The target was the ACT domain-containing protein ACR from Mesangiospermae.

Target sequence: MCSMLYIETADRPGLLLEVIKIITDVNVDVESAEIDTEGLVAKDKFHVSYRGAKLNSSLSQVLVNCLRYYLRRPETDEDSY

Starting antibody Fv, with heavy (HC) and light (LC) chains each numbered sequentially: VH: EVQLQESGAELMKPGASVKISCKATGYTFTHYKLEWIKQRPGHSLEWIGEIRPANGEAYYNEKVKGKVTFTADASSNTAYMQLSSLTSEDSAVYYCARRNNPLDYWGQGTTLTVSS VL: DIELTQSPATLSVTPGDSVSLSCRASQSVHVFLHWYQQKSHESPRLLIKYANQLNSGIPSRFSGSGSGTDFTLSINSVETEDFGVYFCQQSLAIPRTFGGGTKLDIK

Predicted structure:
Amino acid sequence: MCSMLYIETADRPGLLLEVIKIITDVNVDVESAEIDTEGLVAKDKFHVSYRGAKLNSSLSQVLVNCLRYYLRRPETDEDSY
Amino acid sequence: EVQLQESGAELMKPGASVKISCKATGYTFTHYKLEWIKQRPGHSLEWIGEIRPANGEAYYNEKVKGKVTFTADASSNTAYMQLSSLTSEDSAVYYCARRNNPLDYWGQGTTLTVSS
Amino acid sequence: DIELTQSPATLSVTPGDSVSLSCRASQSVHVFLHWYQQKSHESPRLLIKYANQLNSGIPSRFSGSGSGTDFTLSINSVETEDFGVYFCQQSLAIPRTFGGGTKLDIK
Repeated sequence: MCSMLYIETADRPGLLLEVIKIITDVNVDVESAEIDTEGLVAKDKFHVSYRGAKLNSSLSQVLVNCLRYYLRRPETDEDSY
Repeated sequence: EVQLQESGAELMKPGASVKISCKATGYTFTHYKLEWIKQRPGHSLEWIGEIRPANGEAYYNEKVKGKVTFTADASSNTAYMQLSSLTSEDSAVYYCARRNNPLDYWGQGTTLTVSS
Repeated sequence: DIELTQSPATLSVTPGDSVSLSCRASQSVHVFLHWYQQKSHESPRLLIKYANQLNSGIPSRFSGSGSGTDFTLSINSVETEDFGVYFCQQSLAIPRTFGGGTKLDIK
């Protein structure tokens, strides 16, 4: 039993490695993934679990916040997400 | 510390069945899938399949369909792999391994020898 | 099934040398590629997960790189305990598959 995490963002070199690192750093297991690119947009689905179960609301919020931070932090101080 | 302790070496005759055990300690058994891996001498590692201990859900490599059965006993923190209708092709070392993303802890291996 | 081809099959080096081991997938596995070490008479040990993430407790002389179909395991300044066989494994598709291994031997 797992949660689905969907990420749709501008594709760039190393994006998938960064996303996976964020997920694994919070000890979330990636059970399966569907990795797609349409044009310049990455469309990735991750089926994830924590300790064999769906992510609870607290862990889900932590993960989403970490992903938003990384995906919204360009090399400059300006964010466009 | 996480440990996976497999049952001892087995010497079997063709046509018999064998059950290999994998006892988990040092973590919550039902929180992680276990995978089974075969290694024959001179061959690479072969994925046999996986089991989810919390509910017994198992998936098998199509190449071993009908040969292998996985079970798990949460009360004893032990997973089992049964091999049936043994042939010399089944002679190998069999590993159980915990899946935490990839396989982060492995058992010591169980050597199975099938000879007439 | 996704086939993983490792090269070279055997690599003979002197301790202190730096080496690179190659793993090539028959189709893209994106970053779902992991590396294991198996020393003589031991079970495999996880070294690198998701192409470039060093597993806990693994010395920093090990590193991984690549994505898609071409992957590399690098060992900076090989130590005597590093000799053994190295396997890559993909976890994108079922069945999971392993490469044939690269044996790292003392010269």

All structures and binding outcomes here were predicted by computation, and none was tested experimentally.

## Trial 1

HC R52S replaced an arginine that formed a salt bridge with target Glu31, and LC L92T a leucine that grazed target Ala33. With these mutations, predicted binding was far poorer, and the starting design remained the template. No reliable pose emerged, plausibly because serine lacked the charge and reach to pair with the glutamate.

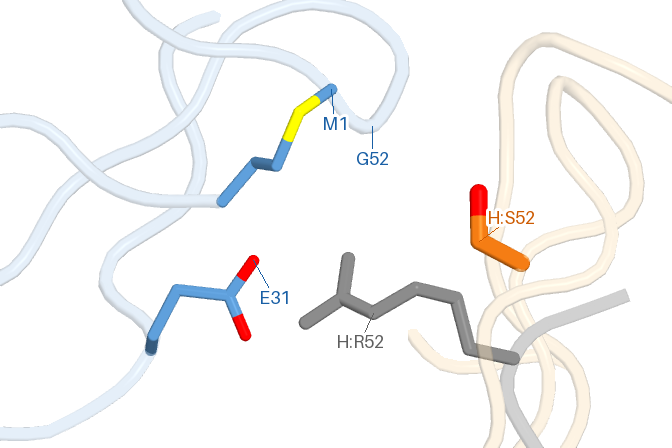
HC R52S near target Met1, Glu31 and Gly52, with the old side chain gray, the new one orange and target residues blue. These views use one predicted model apiece and draw its polar contacts as dashes; the text goes by what most predictions agree on, which may be fewer bonds.

## Trial 2

HC N100D and HC N101L altered CDR-H3. HC Asn100 only brushed target Asp29, whereas HC Asn101 hydrogen-bonded to Asp29 and to the target backbone at Val28 and Val30. In the model, the pair appeared to compromise binding severely. The antibody could not be placed with confidence, perhaps because a leucine side chain cannot hydrogen-bond to exposed backbone.

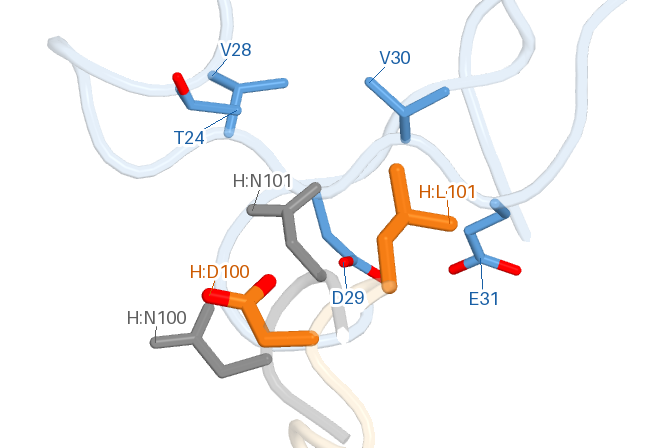
HC N101L and N100D, overlaid on the template pose, with target Thr24 and Val28 to Glu31.

## Trial 3

HC R52K changed the partner of target Glu31, while LC N52K changed a residue just touching target Leu17. The interface was predicted to become much weaker, with no dependable pose. Positive charge alone may have been insufficient at HC position 52, although the LC lysine could also have been responsible.

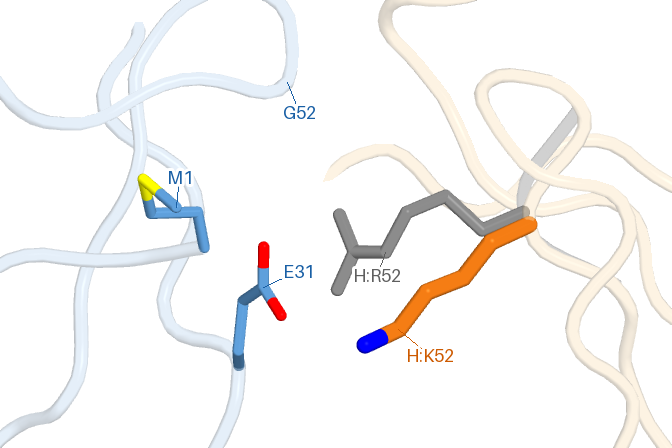
HC R52K, overlaid on the template pose, with target Met1, Glu31 and Gly52.

## Trial 4

HC R52Q and LC L92K revisited the salt bridge to target Glu31 and the faint contact with target Ala33. With both made, binding was expected to be far poorer. The complex again lacked a credible arrangement, consistent with neutral glutamine being unable to replace an ion pair.

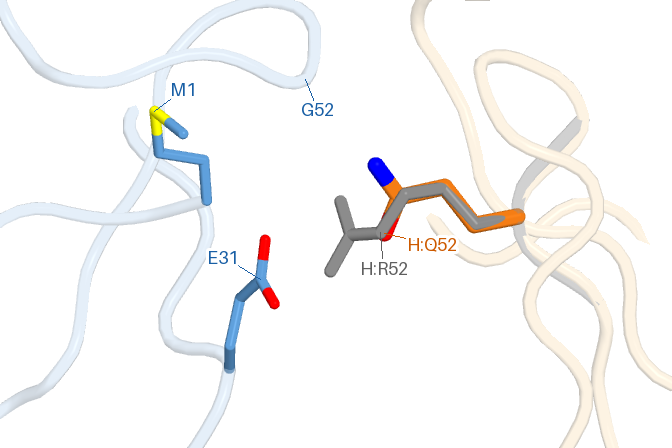
HC R52Q, overlaid on the template pose, with target Met1, Glu31 and Gly52.

## Trial 5

HC R52A replaced the arginine facing target Glu31, and LC F32L a ring resting against target Ala33 and Ile35. Computationally, these appeared to harm binding greatly, leaving the pose unresolved. All four replacements of HC Arg52 had now fared alike, which implicated the arginine, though none was tested alone.

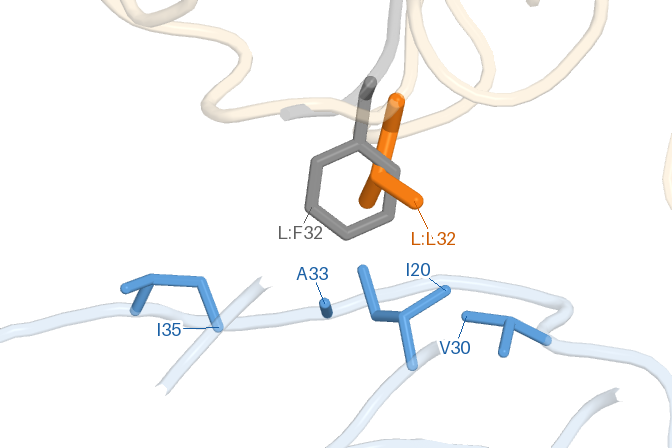
LC F32L with target Ile20, Val30, Ala33 and Ile35.

## Trial 6

LC Q53M replaced a glutamine that lay against target Lys21 and hydrogen-bonded to Thr24, while LC L92I reshaped the leucine near target Ala33. The modelled interface became stronger, and this design became the template.

LC Met53 lay along target Leu17, Ile20 and Lys21, and LC Ile92 settled against target Ala33. LC Arg96 gained a hydrogen bond to the target Glu31 backbone, while LC Tyr50 lost contact with target Thr24. Better nonpolar packing on the helix and strand probably outweighed the losses.

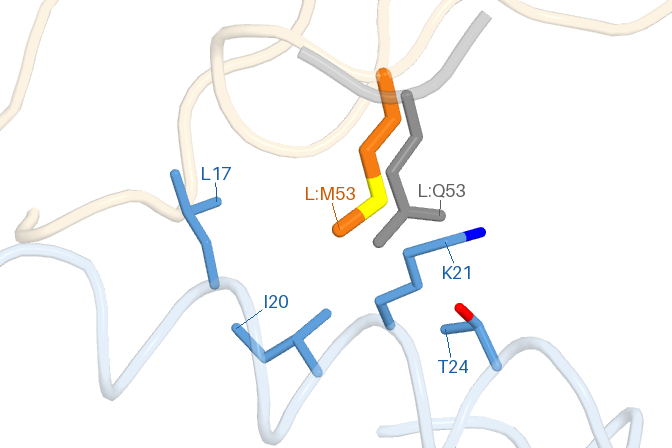
LC Q53M with target Leu17, Ile20, Lys21 and Thr24.

## Trial 7

HC N101Y and LC R96K changed two residues bonded to the target backbone, the former at Val28 and Val30, the latter at Glu31. With this pair, predicted binding was poorer. HC Tyr101 kept its backbone bond to target Asp29, but its side chain now contacted target Thr24 and bonded to that residue's backbone. LC Lys96 made no lasting contact. The new helix contact apparently could not repay the lost bonds.

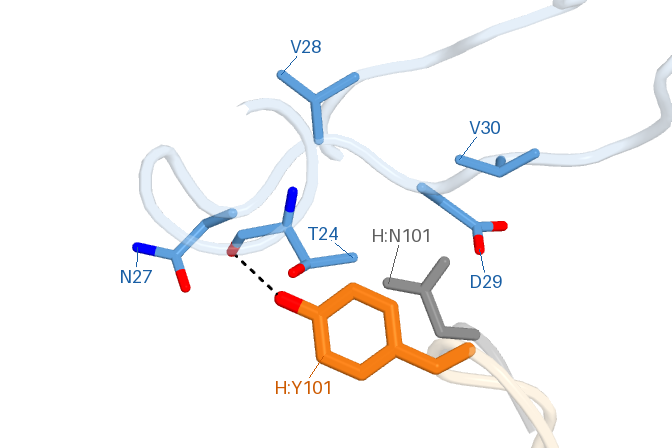
HC N101Y with target Thr24 and Asn27 to Val30.

## Trial 8

HC N55L altered a residue skimming target Met1. HC R99T replaced an arginine that formed a salt bridge with target Asp29 and bonded to the backbone of Val30 and Glu31. In the prediction, these appeared to compromise binding badly, and no trustworthy pose remained. Losing the arginine's polar network was the likelier cause.

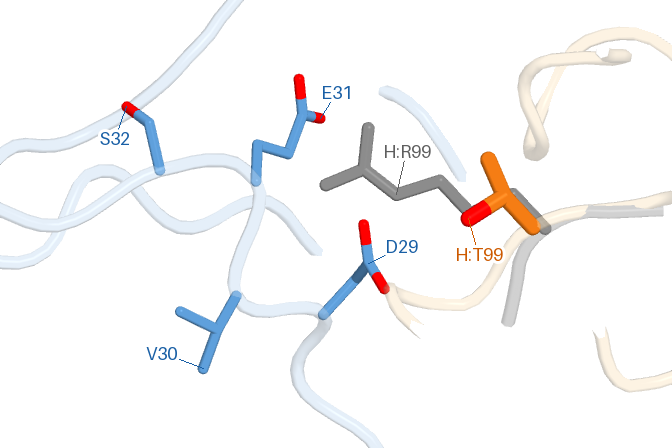
HC R99T, overlaid on the template pose, with target Asp29 to Ser32.

## Trial 9

HC K33L and HC R99F put hydrophobic residues in place of salt-bridge partners of target Glu31 and Asp29, respectively. The computed interface became much weaker. Neither new residue held a contact and the antibody adopted a different pose, suggesting that these charge pairs had helped orient it.

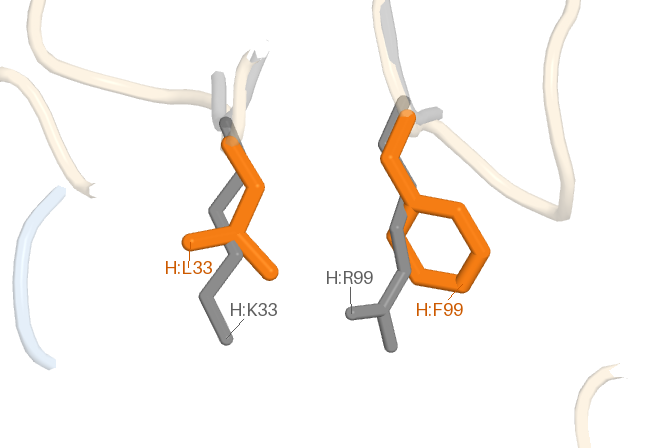
HC R99F and K33L, with the template overlaid on the variant's pose.

## Trial 10

HC A54S changed an alanine that grazed target Met1, and HC P102A a proline with no persistent target contact. With both made, binding was expected to be better, and both entered the template. HC Ser54 hydrogen-bonded to the target Gly52 backbone, while HC Ala102 still made no stable contact. The gain could have come from the added hydroxyl, a less constrained CDR-H3, or both.

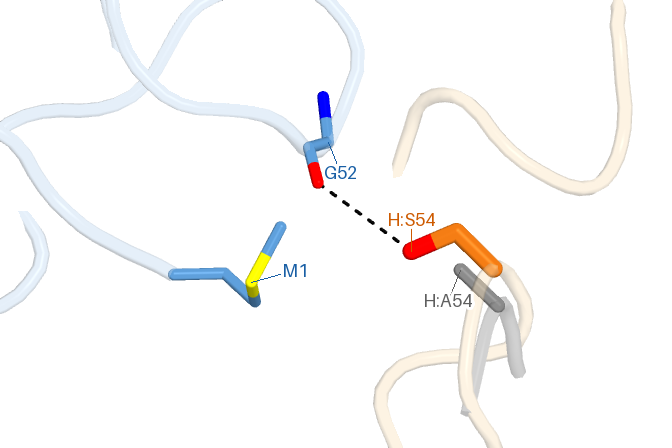
HC A54S with target Met1 and Gly52.

## Trial 11

LC V31I enlarged a valine touching target Leu16 and Leu17, and LC M53D replaced the methionine then touching target Ile20 and Lys21. In the model, the combination appeared neutral, so the template was retained.

LC Ile31 additionally reached target Ile20, but LC Asp53 disengaged. HC Lys33 gained packing with target Glu31, as did LC Phe32 with target Phe46, and LC Ile92 formed a backbone bond with target Ala33. These gains may have offset the missing methionine.

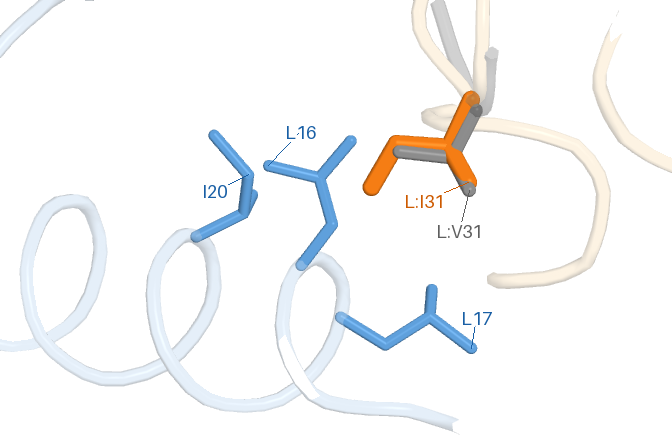
LC V31I with target Leu16, Leu17 and Ile20.

## Trial 12

HC N100P replaced a residue in marginal contact with target Asp29, and LC Y50L a tyrosine against target Ile20. The interface was predicted to become far weaker. Both positions kept those contacts, but HC Asn101 lost its hydrogen bonds to target Val28 and Asp29. The adjacent proline may have distorted the loop that positioned it.

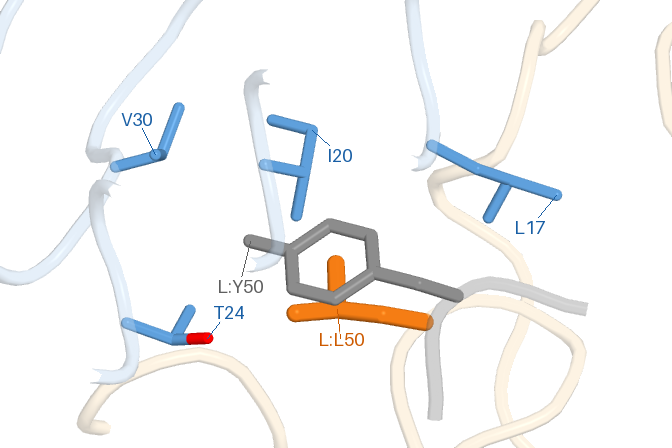
LC Y50L with target Leu17, Ile20, Thr24 and Val30.

## Trial 13

LC V31Q changed the valine on target Leu16 and Leu17, and LC R96Y the arginine bonded to the target Glu31 backbone. With these mutations, predicted binding was far poorer, and the pose was uncertain. A polar amide may have suited the leucines badly, and tyrosine may not have reproduced the arginine's bond.

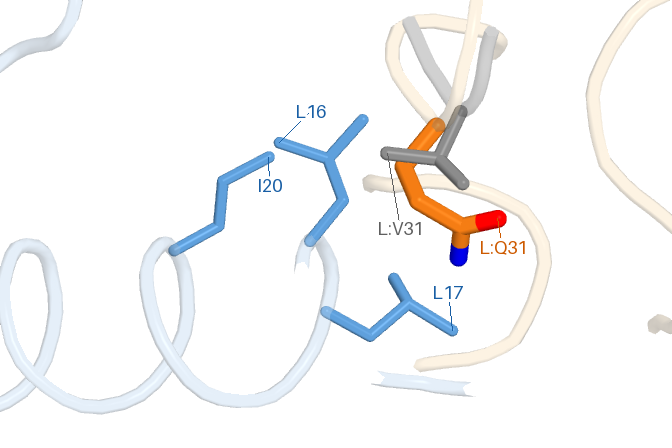
LC V31Q, overlaid on the template pose, with target Leu16, Leu17 and Ile20.

## Trial 14

HC R99K replaced an arginine that, in this template, only brushed target Asp29, Val30 and Glu31. LC N52S shortened a residue grazing target Leu17. Computationally, the pair appeared to boost binding, and both were carried forward.

HC Lys99 formed a salt bridge with target Asp29 and bonded to the Val30 backbone, while LC Ser52 stayed peripheral. Packing was lost between HC Asn101 and target Asp29, and between LC Phe32 and target Val30. Lysine probably placed its charge better in this version of the loop.

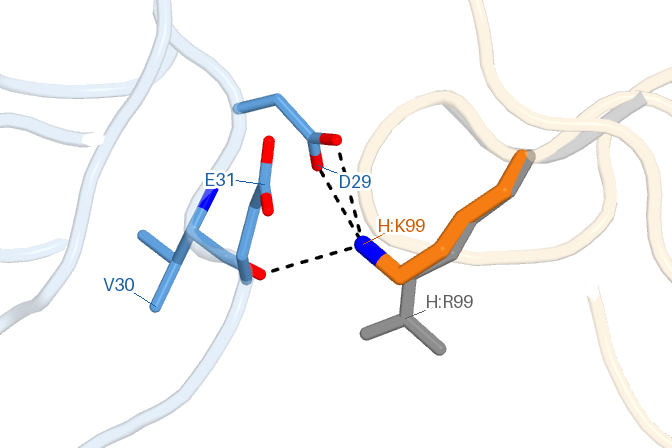
HC R99K with target Asp29, Val30 and Glu31.

## Trial 15

HC H31L replaced a histidine that leaned on target Arg51 and shared a backbone hydrogen bond with Gly52. LC R96H replaced the arginine bonded to the target Glu31 backbone. The modelled interface became much weaker. HC Leu31 kept only the packing, LC His96 had no stable contact, and HC Asn101 lost its bond to target Val28. The combined loss of hydrogen bonds was a likely cause.

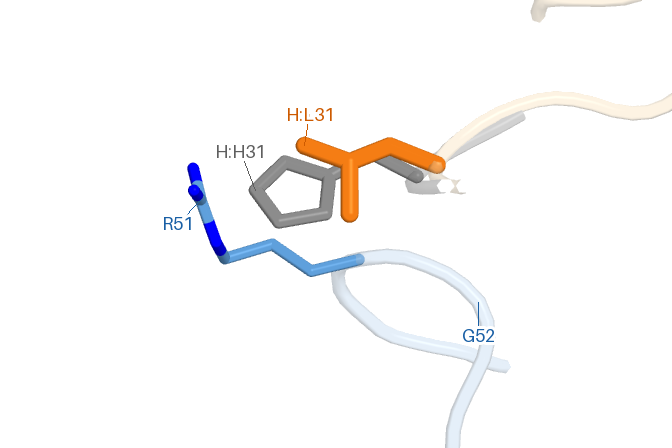
HC H31L with target Arg51 and Gly52.

## Trial 16

LC H30S changed a histidine against target Ile35, and LC S52I the serine just touching target Leu17. With both made, binding was expected to be poorer. LC Ser30 kept its contact, LC Ile52 packed against target Leu17 and LC Phe32 regained target Val30, but LC Ile92 lost its packing with target Ala33. These mixed changes did not clearly explain the decline.

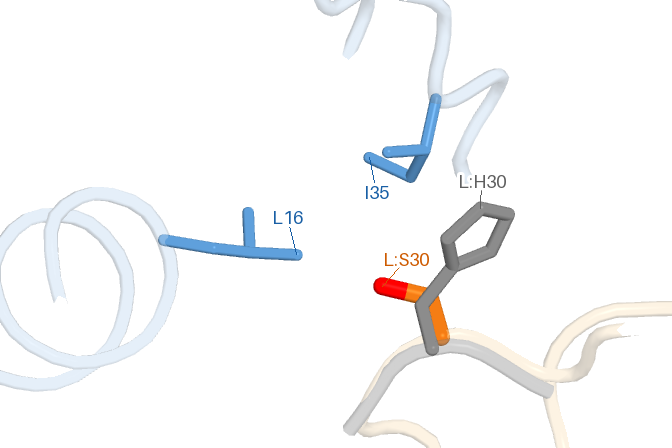
LC H30S with target Leu16 and Ile35.

## Final design and target preferences

The best design came from trial 14 and was predicted to bind far better than the start. It carried HC A54S, R99K and P102A, and LC N52S, Q53M and L92I.

Final sequence: VH: EVQLQESGAELMKPGASVKISCKATGYTFTHYKLEWIKQRPGHSLEWIGEIRPSNGEAYYNEKVKGKVTFTADASSNTAYMQLSSLTSEDSAVYYCARKNNALDYWGQGTTLTVSS VL: DIELTQSPATLSVTPGDSVSLSCRASQSVHVFLHWYQQKSHESPRLLIKYASMLNSGIPSRFSGSGSGTDFTLSINSVETEDFGVYFCQQSIAIPRTFGGGTKLDIK

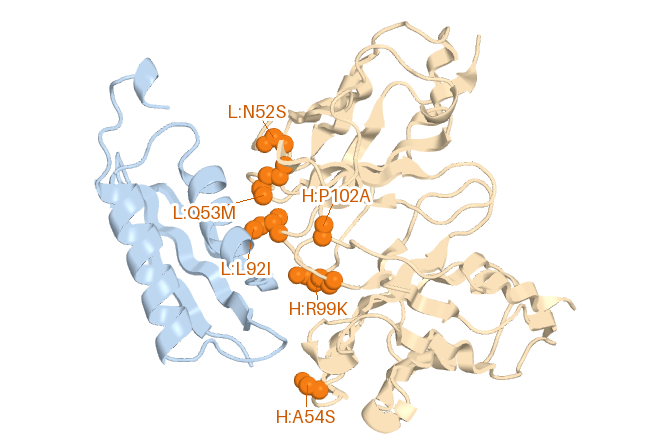
The final complex, with the target pale blue, the antibody pale orange and mutated side chains as orange spheres.

The predictions favored positive charges facing the target's acidic strand: HC Lys33 and Arg52 at target Glu31, and HC Lys99 at target Asp29. They also favored hydrogen bonds to the target backbone from HC His31, HC Asn101, LC Arg96 and possibly HC Ser54. Target Leu16, Leu17, Ile20, Ala33 and Ile35 suited aliphatic or aromatic partners, supplied by LC His30, Val31, Phe32, Tyr50 and Ile92. LC Met53 accompanied a gain but was not among the final design's main contacts.

The predictions disfavored replacing HC Arg52, HC Asn101 or LC Arg96, removing the charges at HC positions 33 and 99, and introducing proline at HC 100 or glutamine at LC 31. Because mutations always came in pairs, each single-position preference remained an inference.